Minibinder design against a Marinobacter RNA 2',3'-cyclic phosphodiesterase

An arginine on one strand of the target met side chains from all along the starting binder's interface. It belonged to a basic, partly aromatic site on RNA 2',3'-cyclic phosphodiesterase from Marinobacter, and the binder was a helical protein of 65 residues. All structures and binding effects described here were computed with a model, not measured.

Target sequence: MRLFIGLELPAAIKTQVLATHMPLAHARWQTDEQLHLTLNFLGNVPDNDCAGIERLVQTFGLGHFNLTLTGAGHFRHRAIWLGAQPESPLRRLHERLTDALVPLGIGPDTRPFRPHVTVARLGKGAEATPYLEAWSHFRSAPFPVNRISLFASTPGAGGSRYDIIARSGS

Starting binder sequence: DEELYREVANELPRNTGVRITARELREYVALDPDEAAQVERLGPEEAKALIREVARDYAESARSR

Structure prediction before any mutation:
């Protein structure tokens, strides 16, 4: 299965994010069901290895902290995203999960961790600039983070579909 | 793997009428570090499926011109 660990967003926060959608050439906007914040991408996990990862997520201890989605950015006009603050507790979760995944056969990702919520993917030649101009001041209501989730992703015509297969604190 | 990009690039014109080279497709996938990281950590069939999703976005934009 194609798996990642991340944060589900509360419905009210998703509503605030979806309200930022705007006319923009060649943008494929993420739907309510596609919005999330990734902590760790696991890659393709053999079915026999999934139970260990589910147990890791279900039993993972984390404190409680609040996040705010704030700031708009892009990855070289291929994706538009909203940032999250504070970043330090997210980075700490990412690092703790990275370490916990090694014994389960999931190697660390050496790339910089950049917490964000992707809101759109852009086609060739599209520019993120109008979104950033409109929404550089975006700030969501604060929301609690007290749970991590294990997502399975499946490719689809309108982008990936995500299913929750485990949650922490359950 | 450059071969996965070549395979998707070769099939794209037949499916969409839009041309892309393997190098251009790799560079396009690399624009988003999340998509790039996924290609690196998936098996060949899953990585190719993701590269096809990215190529589809490319092709739809190009056809609109």
């Amino acid at each position: 299965m194609r798996l990642f660990i991340g944060l589900e967003l509360p419905a009210a926060i998703k509503t605030q994010v979806l309200a930022t959608h705007m006319p923009l050439a060649h943008a494929r906007w993420q739907t309510d069901e596609q919005l999330h914040l990734t902590l760790n991408f696991l890659g393709n996990v053999p079915d026999n290895d999934c139970a260990g990862i589910e147990r890791l997520v279900q039993t993972f201890g984390l404190g409680h902290f609040n996040l705010t989605l704030t700031g708009a950015g892009h990855f070289r006009h291929r994706a538009i995203w909203l940032g999250a603050q504070p970043e330090s507790p997210l980075r700490r979760l990412h690092e703790r999960l990275t370490d916990a995944l090694v014994p389960l056969g999931i190697g660390p990702d050496t790339r910089p961790f950049r917490p964000h919520v992707t809101v759109a993917r852009l086609g060739k030649g599209a520019e993120a600039t109008p979104y950033l101009e409109a929404w550089s001041h975006f700030r969501s209501a604060p929301f609690p983070v007290n749970r991590i989730s294990l997502f399975a992703s499946t490719p689809g015509a309108g982008g990936s579909r995500y299913d929750i297969i485990a949650r922490s604190g359950s | 793997d450059e071969e996965l990009y070549r395979e998707v690039a070769n099939e794209l014109p037949r499916n969409t009428g839009v041309r892309i080279t393997a190098r251009e497709l790799r560079e396009y996938v690399a624009l988003d570090p999340d998509e790039a990281a996924q290609v690196e950590r998936l098996g060949p069939e899953e990585a190719k499926a993701l590269i096809r999703e990215v190529a589809r976005d490319y092709a739809e934009s190009a056809r609109s011109r």

Each variant was compared with the parent sequence, meaning the best design up to that point. Replacements always refer to the binder.

The first variant changed alanine 30 to isoleucine, proline 33 to alanine and glutamate 40 to aspartate. Ala30, in helix 2, had grazed the target's Arg76. In helix 3, Pro33 had rested on target Phe75 and hydrogen-bonded through its backbone to Arg111, with which Glu40 formed a salt bridge. The combination was predicted to be severely damaging and was dropped. The model could not place this binder reliably, and no single replacement could be blamed.

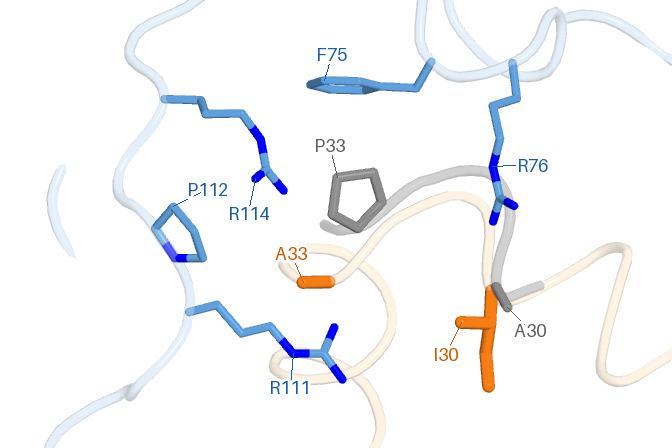
Proline 33 to alanine and alanine 30 to isoleucine, overlaid on the parent's pose near target Phe75, Arg76 and Arg111, with old side chains gray, new ones orange and target residues blue. In every panel, a dashed line is a polar contact in that particular model; some don't hold up in repeat predictions, and the text doesn't count them.

Alanine 37 to threonine altered a helix 3 residue that lay against target Arg111. Predicted affinity was higher, and this became the parent sequence. Threonine kept the packing and added a hydrogen bond to Arg111, probably because its hydroxyl offered the arginine a polar partner that a methyl group could not.

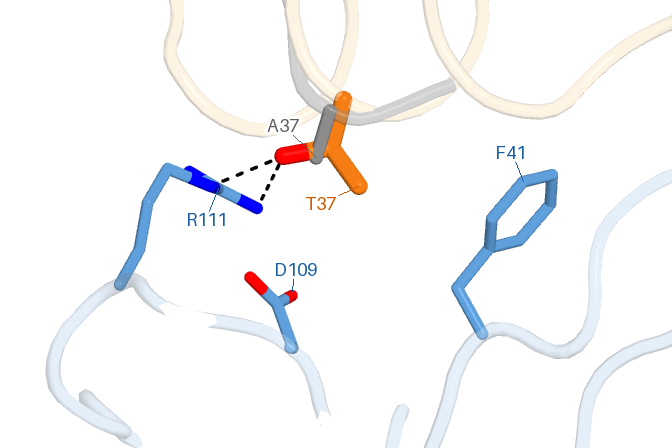
Alanine 37 to threonine, with target Phe41, Asp109 and Arg111.

Proline 33 to valine was tested alone, at the helix 3 position touching target Phe75 and Arg111. It was predicted to be strongly deleterious, and proline stayed. No dependable binding mode emerged. Proline suits the start of a helix and can stack on an aromatic ring, so both valine and the earlier alanine may have sacrificed a useful local shape.

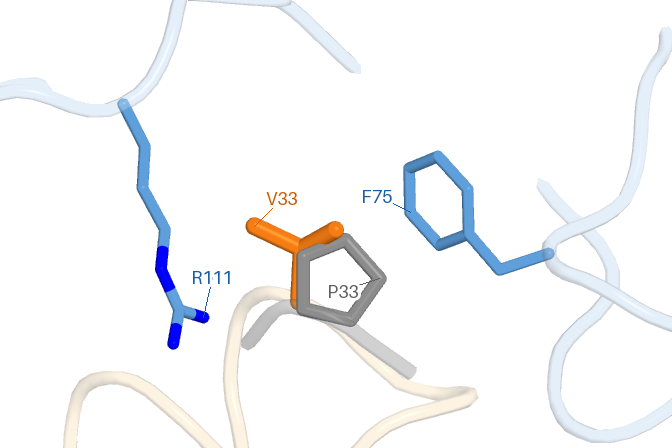
Proline 33 to valine, with target Phe75 and Arg111.

Arginine 41 to lysine changed a helix 3 residue that packed on target Phe41 and hydrogen-bonded to the backbone of Gly107. The replacement was predicted to be advantageous and was carried forward. Lysine retained those interactions while gaining packing and a salt bridge with target Asp109, suggesting that its compact amine fitted this acidic spot better. The gain came despite the loss of the Pro33 hydrogen bond and Thr37 packing at target Arg111, and of Val54 packing on target Arg78.

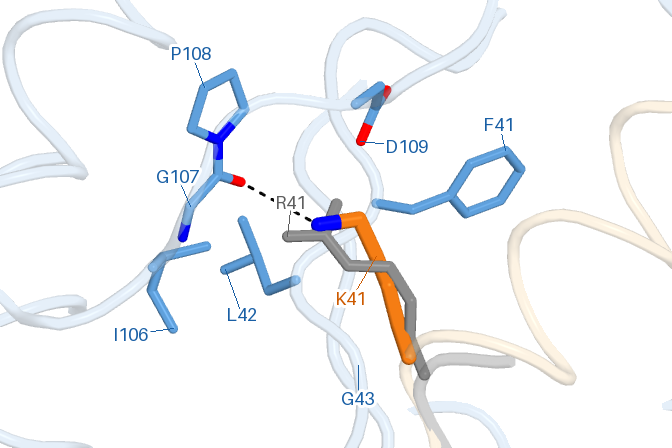
Arginine 41 to lysine, with target Phe41, Gly107 and Asp109.

Glutamate 35 to aspartate shortened a helix 3 side chain that formed salt bridges with target Arg78 and Arg121 and also packed on the latter. Predicted affinity was lower, so glutamate remained. Aspartate kept the salt bridges but not the packing. The backbone of binder residues 28 and 29 gained hydrogen bonds to Arg78, while binder Asp57 lost hold of it and Glu46 left target Arg2. Length seemed to matter here as well as charge.

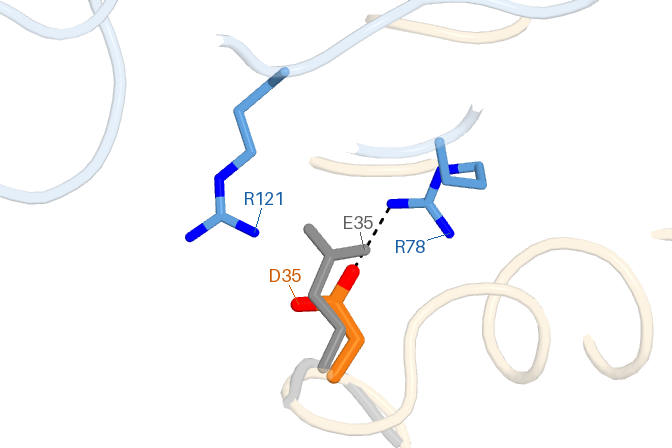
Glutamate 35 to aspartate, with target Arg78 and Arg121.

Aspartate 34, in helix 3, packed on target Phe41 and hydrogen-bonded to His116. Changing it to leucine was predicted to destabilize the complex greatly, and the variant was discarded. Its placement was uncertain, but leucine cannot make that side-chain hydrogen bond and probably left the histidine without a partner.

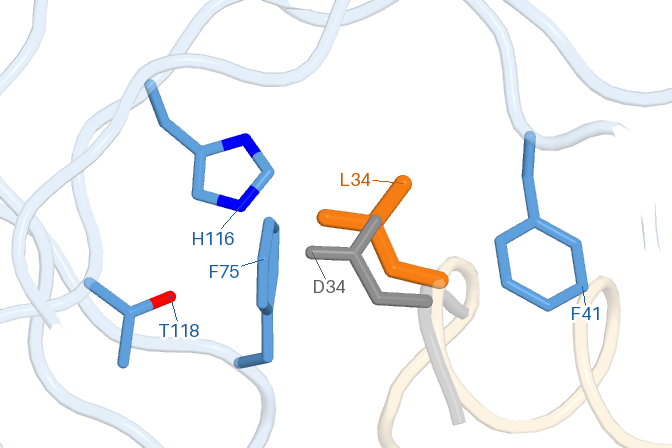
Aspartate 34 to leucine, with target Phe41, Phe75, His116 and Thr118.

Arginine 56 to aspartate reversed a charge in helix 4 that only brushed target Gly156 and Ala157. The result was far inferior by the score and was not kept. Aspartate made no persistent contact, and the interface did not explain so large a drop. A weak helix former placed among the binder's Glu53, Asp57 and Glu60 may have unsettled the helix itself.

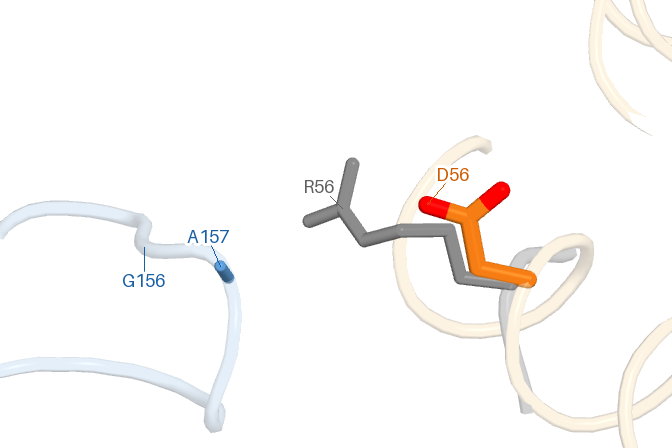
Arginine 56 to aspartate, with target Gly156 and Ala157.

Another variant combined leucine 42 to glycine, glutamate 46 to lysine and serine 61 to arginine. Leu42, in a loop, had covered target Arg2, Gly43 and Asn44, and Glu46 in helix 4 had touched Arg2 and Asn44. Further along that helix, Ser61 had nestled against target His26, Gly123 and Lys124, hydrogen-bonding to the lysine's backbone. Predicted affinity was much lower, and the parent stood. The binder shifted, leaving Gly42 and Lys46 with only glancing contacts, while Arg61 reached target His77 and residues 125 to 127, forming a salt bridge with Glu127. Binder Tyr28 moved from target Arg78 to Arg76 and lost its hydrogen bonds to Leu122 and Lys124. The new contacts apparently could not make up for the old, though the replacements' shares were unresolved.

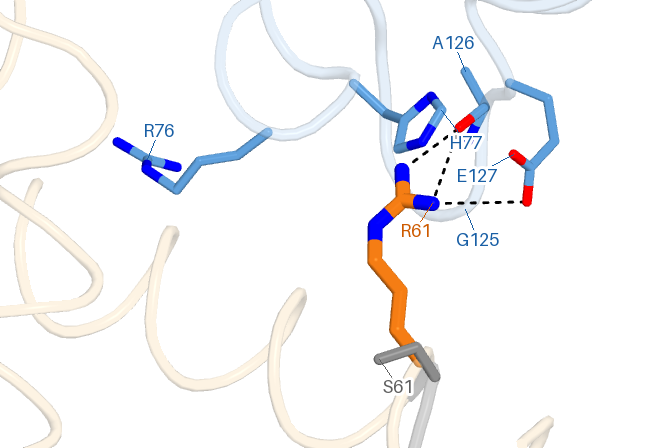
Serine 61 to arginine, with the old binder laid onto the new pose near target His77, Gly125, Ala126 and Glu127.

Glutamine 38 to phenylalanine put a ring where helix 3 touched target Phe41. This was predicted to be deleterious, and glutamine was retained. The ring packed on target Phe4 and Gly43 as well as Phe41, so the contacts did not account for the decline. A flexible polar side chain may simply have fitted better.

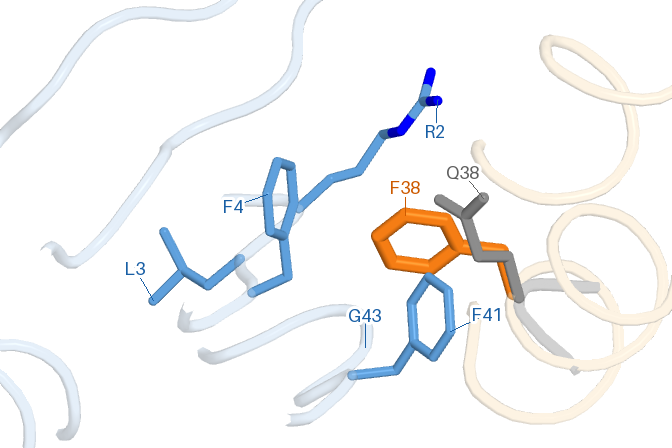
Glutamine 38 to phenylalanine, with target Phe4, Phe41 and Gly43.

Alanine 36 to tryptophan, leucine 42 to arginine and tyrosine 58 to leucine came together. Ala36 in helix 3 had skimmed target Arg111, Leu42 had sat on target Arg2, Gly43 and Asn44, and Tyr58 in helix 4 had lain against target Lys124. The set was predicted to be highly damaging and was rejected. No trustworthy complex was obtained. As with the earlier glycine, removing Leu42 may have cost hydrophobic packing, but neither variant isolated that position.

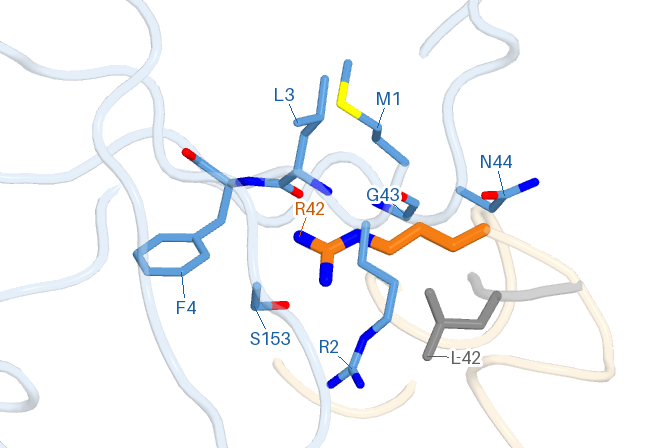
Leucine 42 to arginine, overlaid on the parent's pose near target Arg2, Gly43 and Asn44.

Glutamate 46 to valine affected the helix 4 residue beside target Arg2 and Asn44. The variant was markedly inferior by the score and went no further. The model found no convincing way to seat it. Both valine and the earlier lysine removed a negative charge near Arg2, which may have mattered even without a salt bridge.

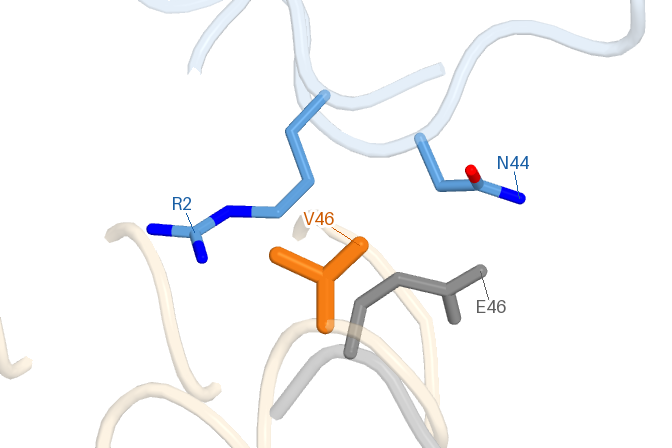
Glutamate 46 to valine, overlaid on the parent's pose near target Arg2 and Asn44.

Glutamate 40 to leucine replaced the helix 3 residue paired with target Arg111. Predicted affinity fell sharply, and glutamate stayed. Leucine found no lasting contact, and binder Lys41 and Leu42 lost their packing on target Asp109 and Asn44, respectively. The salt bridge probably anchored this end of the helix, and the aspartate tried earlier may have been too short for it.

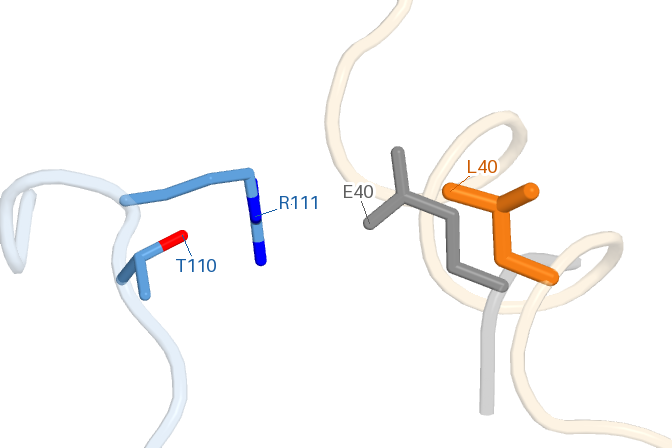
Glutamate 40 to leucine, with target Thr110 and Arg111.

A further variant changed tyrosine 28 to tryptophan, valine 54 to alanine and serine 64 to arginine. Tyr28, in helix 2, had packed on target Arg78, Gly123 and Lys124 and hydrogen-bonded to the backbone of Leu122 and Lys124. In helix 4, Val54 and Ser64 had made only marginal contact with target Arg78 and His26, respectively. The combination was predicted to stabilize the complex and became the parent sequence. Trp28 gave up the hydrogen bonds but extended its packing to Leu122, Arg64 settled against His26, and Ala54 remained marginal. Binder Glu46 stopped packing on target Arg2. Broader surface contact was a plausible cause of the gain, which could not be assigned to one replacement.

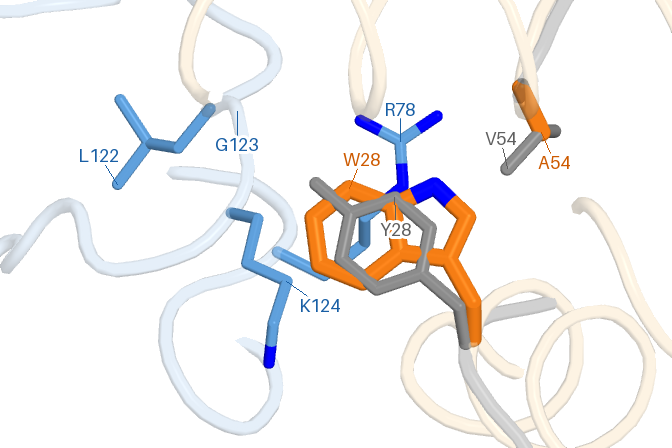
Tyrosine 28 to tryptophan and valine 54 to alanine, with target Arg78, Leu122, Gly123 and Lys124.

Leucine 31 to methionine changed a helix 2 residue lying on target Arg76 and Arg78. It was predicted to be neutral, so leucine was left in place. Methionine made the same contacts, suggesting that either hydrophobic side chain could cover the arginines' aliphatic stems.

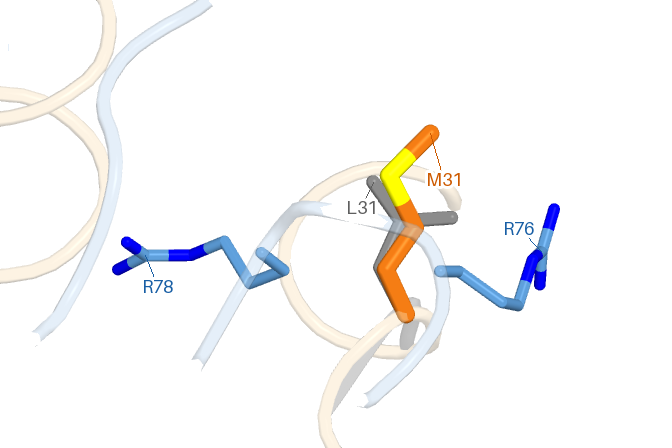
Leucine 31 to methionine, with target Arg76 and Arg78.

Glutamate 60 to aspartate shortened a helix 4 residue with no regular partner on the target. The change was predicted to be tolerated, with essentially no gain, and was not adopted. Aspartate also stayed clear of the target, which probably explained the indifference.

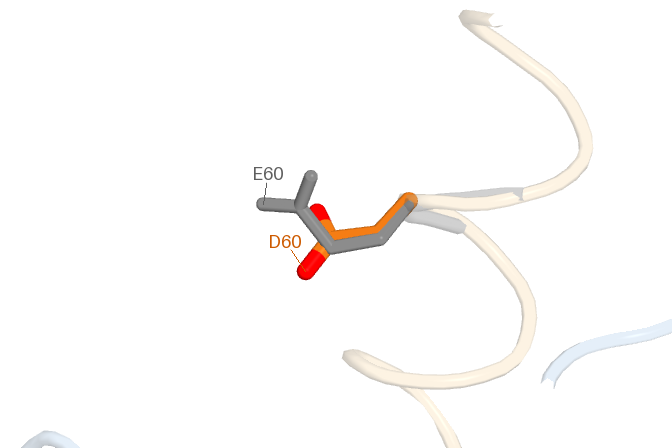
Glutamate 60 to aspartate, with no target residue close enough to be drawn.

Leucine 31 to methionine was then combined with alanine 49 to glutamate and tyrosine 58 to tryptophan. Leu31 had rested on target Arg76 and Arg78, while in helix 4 Ala49 had grazed target Pro155 and Tyr58 had packed on Lys124. The variant was inferior by the score and was set aside. Met31 and Trp58 kept their predecessors' partners, and Glu49 packed on Pro155. Around target Phe41, binder Asp34 and Thr37 lost contact as Lys41 and Leu42 gained it. Since methionine alone had been neutral, the other replacements were the likelier cause, perhaps by displacing helix 3.

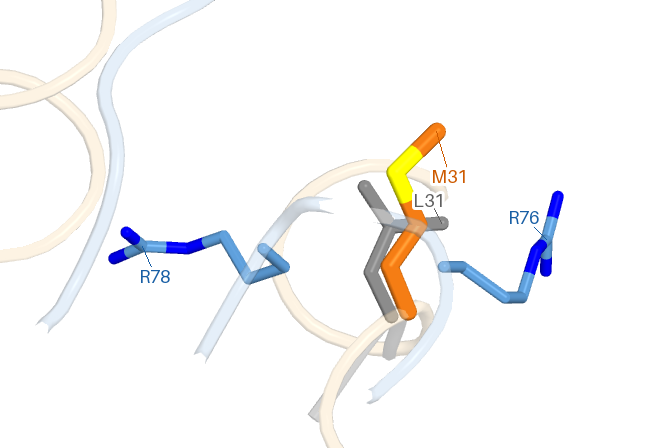
Leucine 31 to methionine in the combined variant, with target Arg76 and Arg78.

The best design carried tyrosine 28 to tryptophan, alanine 37 to threonine, arginine 41 to lysine, valine 54 to alanine and serine 64 to arginine. It was far superior to the start by the score, and its interface was modelled with confidence.

Final binder sequence: DEELYREVANELPRNTGVRITARELREWVALDPDEATQVEKLGPEEAKALIREAARDYAESARRR

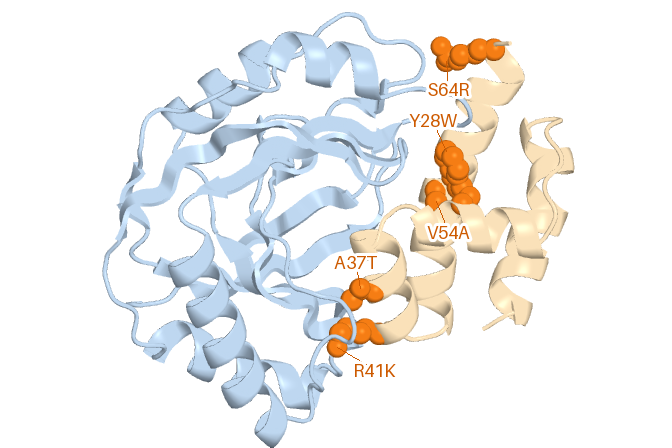
The whole final complex, with the target pale blue, the binder pale orange and the side chains that differ from the start as orange spheres.

Overall, the predictions favored acidic binder residues facing the target's arginines: Asp32 at Arg121, a full-length Glu35 at Arg78 and Arg121, Glu40 at Arg111, and Asp57 at Arg28 and Arg78. Of these, only Glu35 and Glu40 were tested. The favored helix 3 also had Pro33 on target Phe75, a hydrogen-bonding Asp34 at His116, a small hydroxyl at position 37 for Arg111, Gln38 on Phe41 and Lys41 beside Asp109. Leucine or methionine suited position 31. The best design placed Trp28 along target residues 122 to 124, Leu42 and Glu46 by Asn44, a small Ser61 against the Lys124 backbone and Arg64 on His26, although most of these were varied only in combination. The predictions argued against hydrophobic replacements for the binder's Asp34, Gln38, Glu40 or Glu46, against shortening Glu35 or replacing Pro33, and against aspartate in place of Arg56, however little that residue touched the target.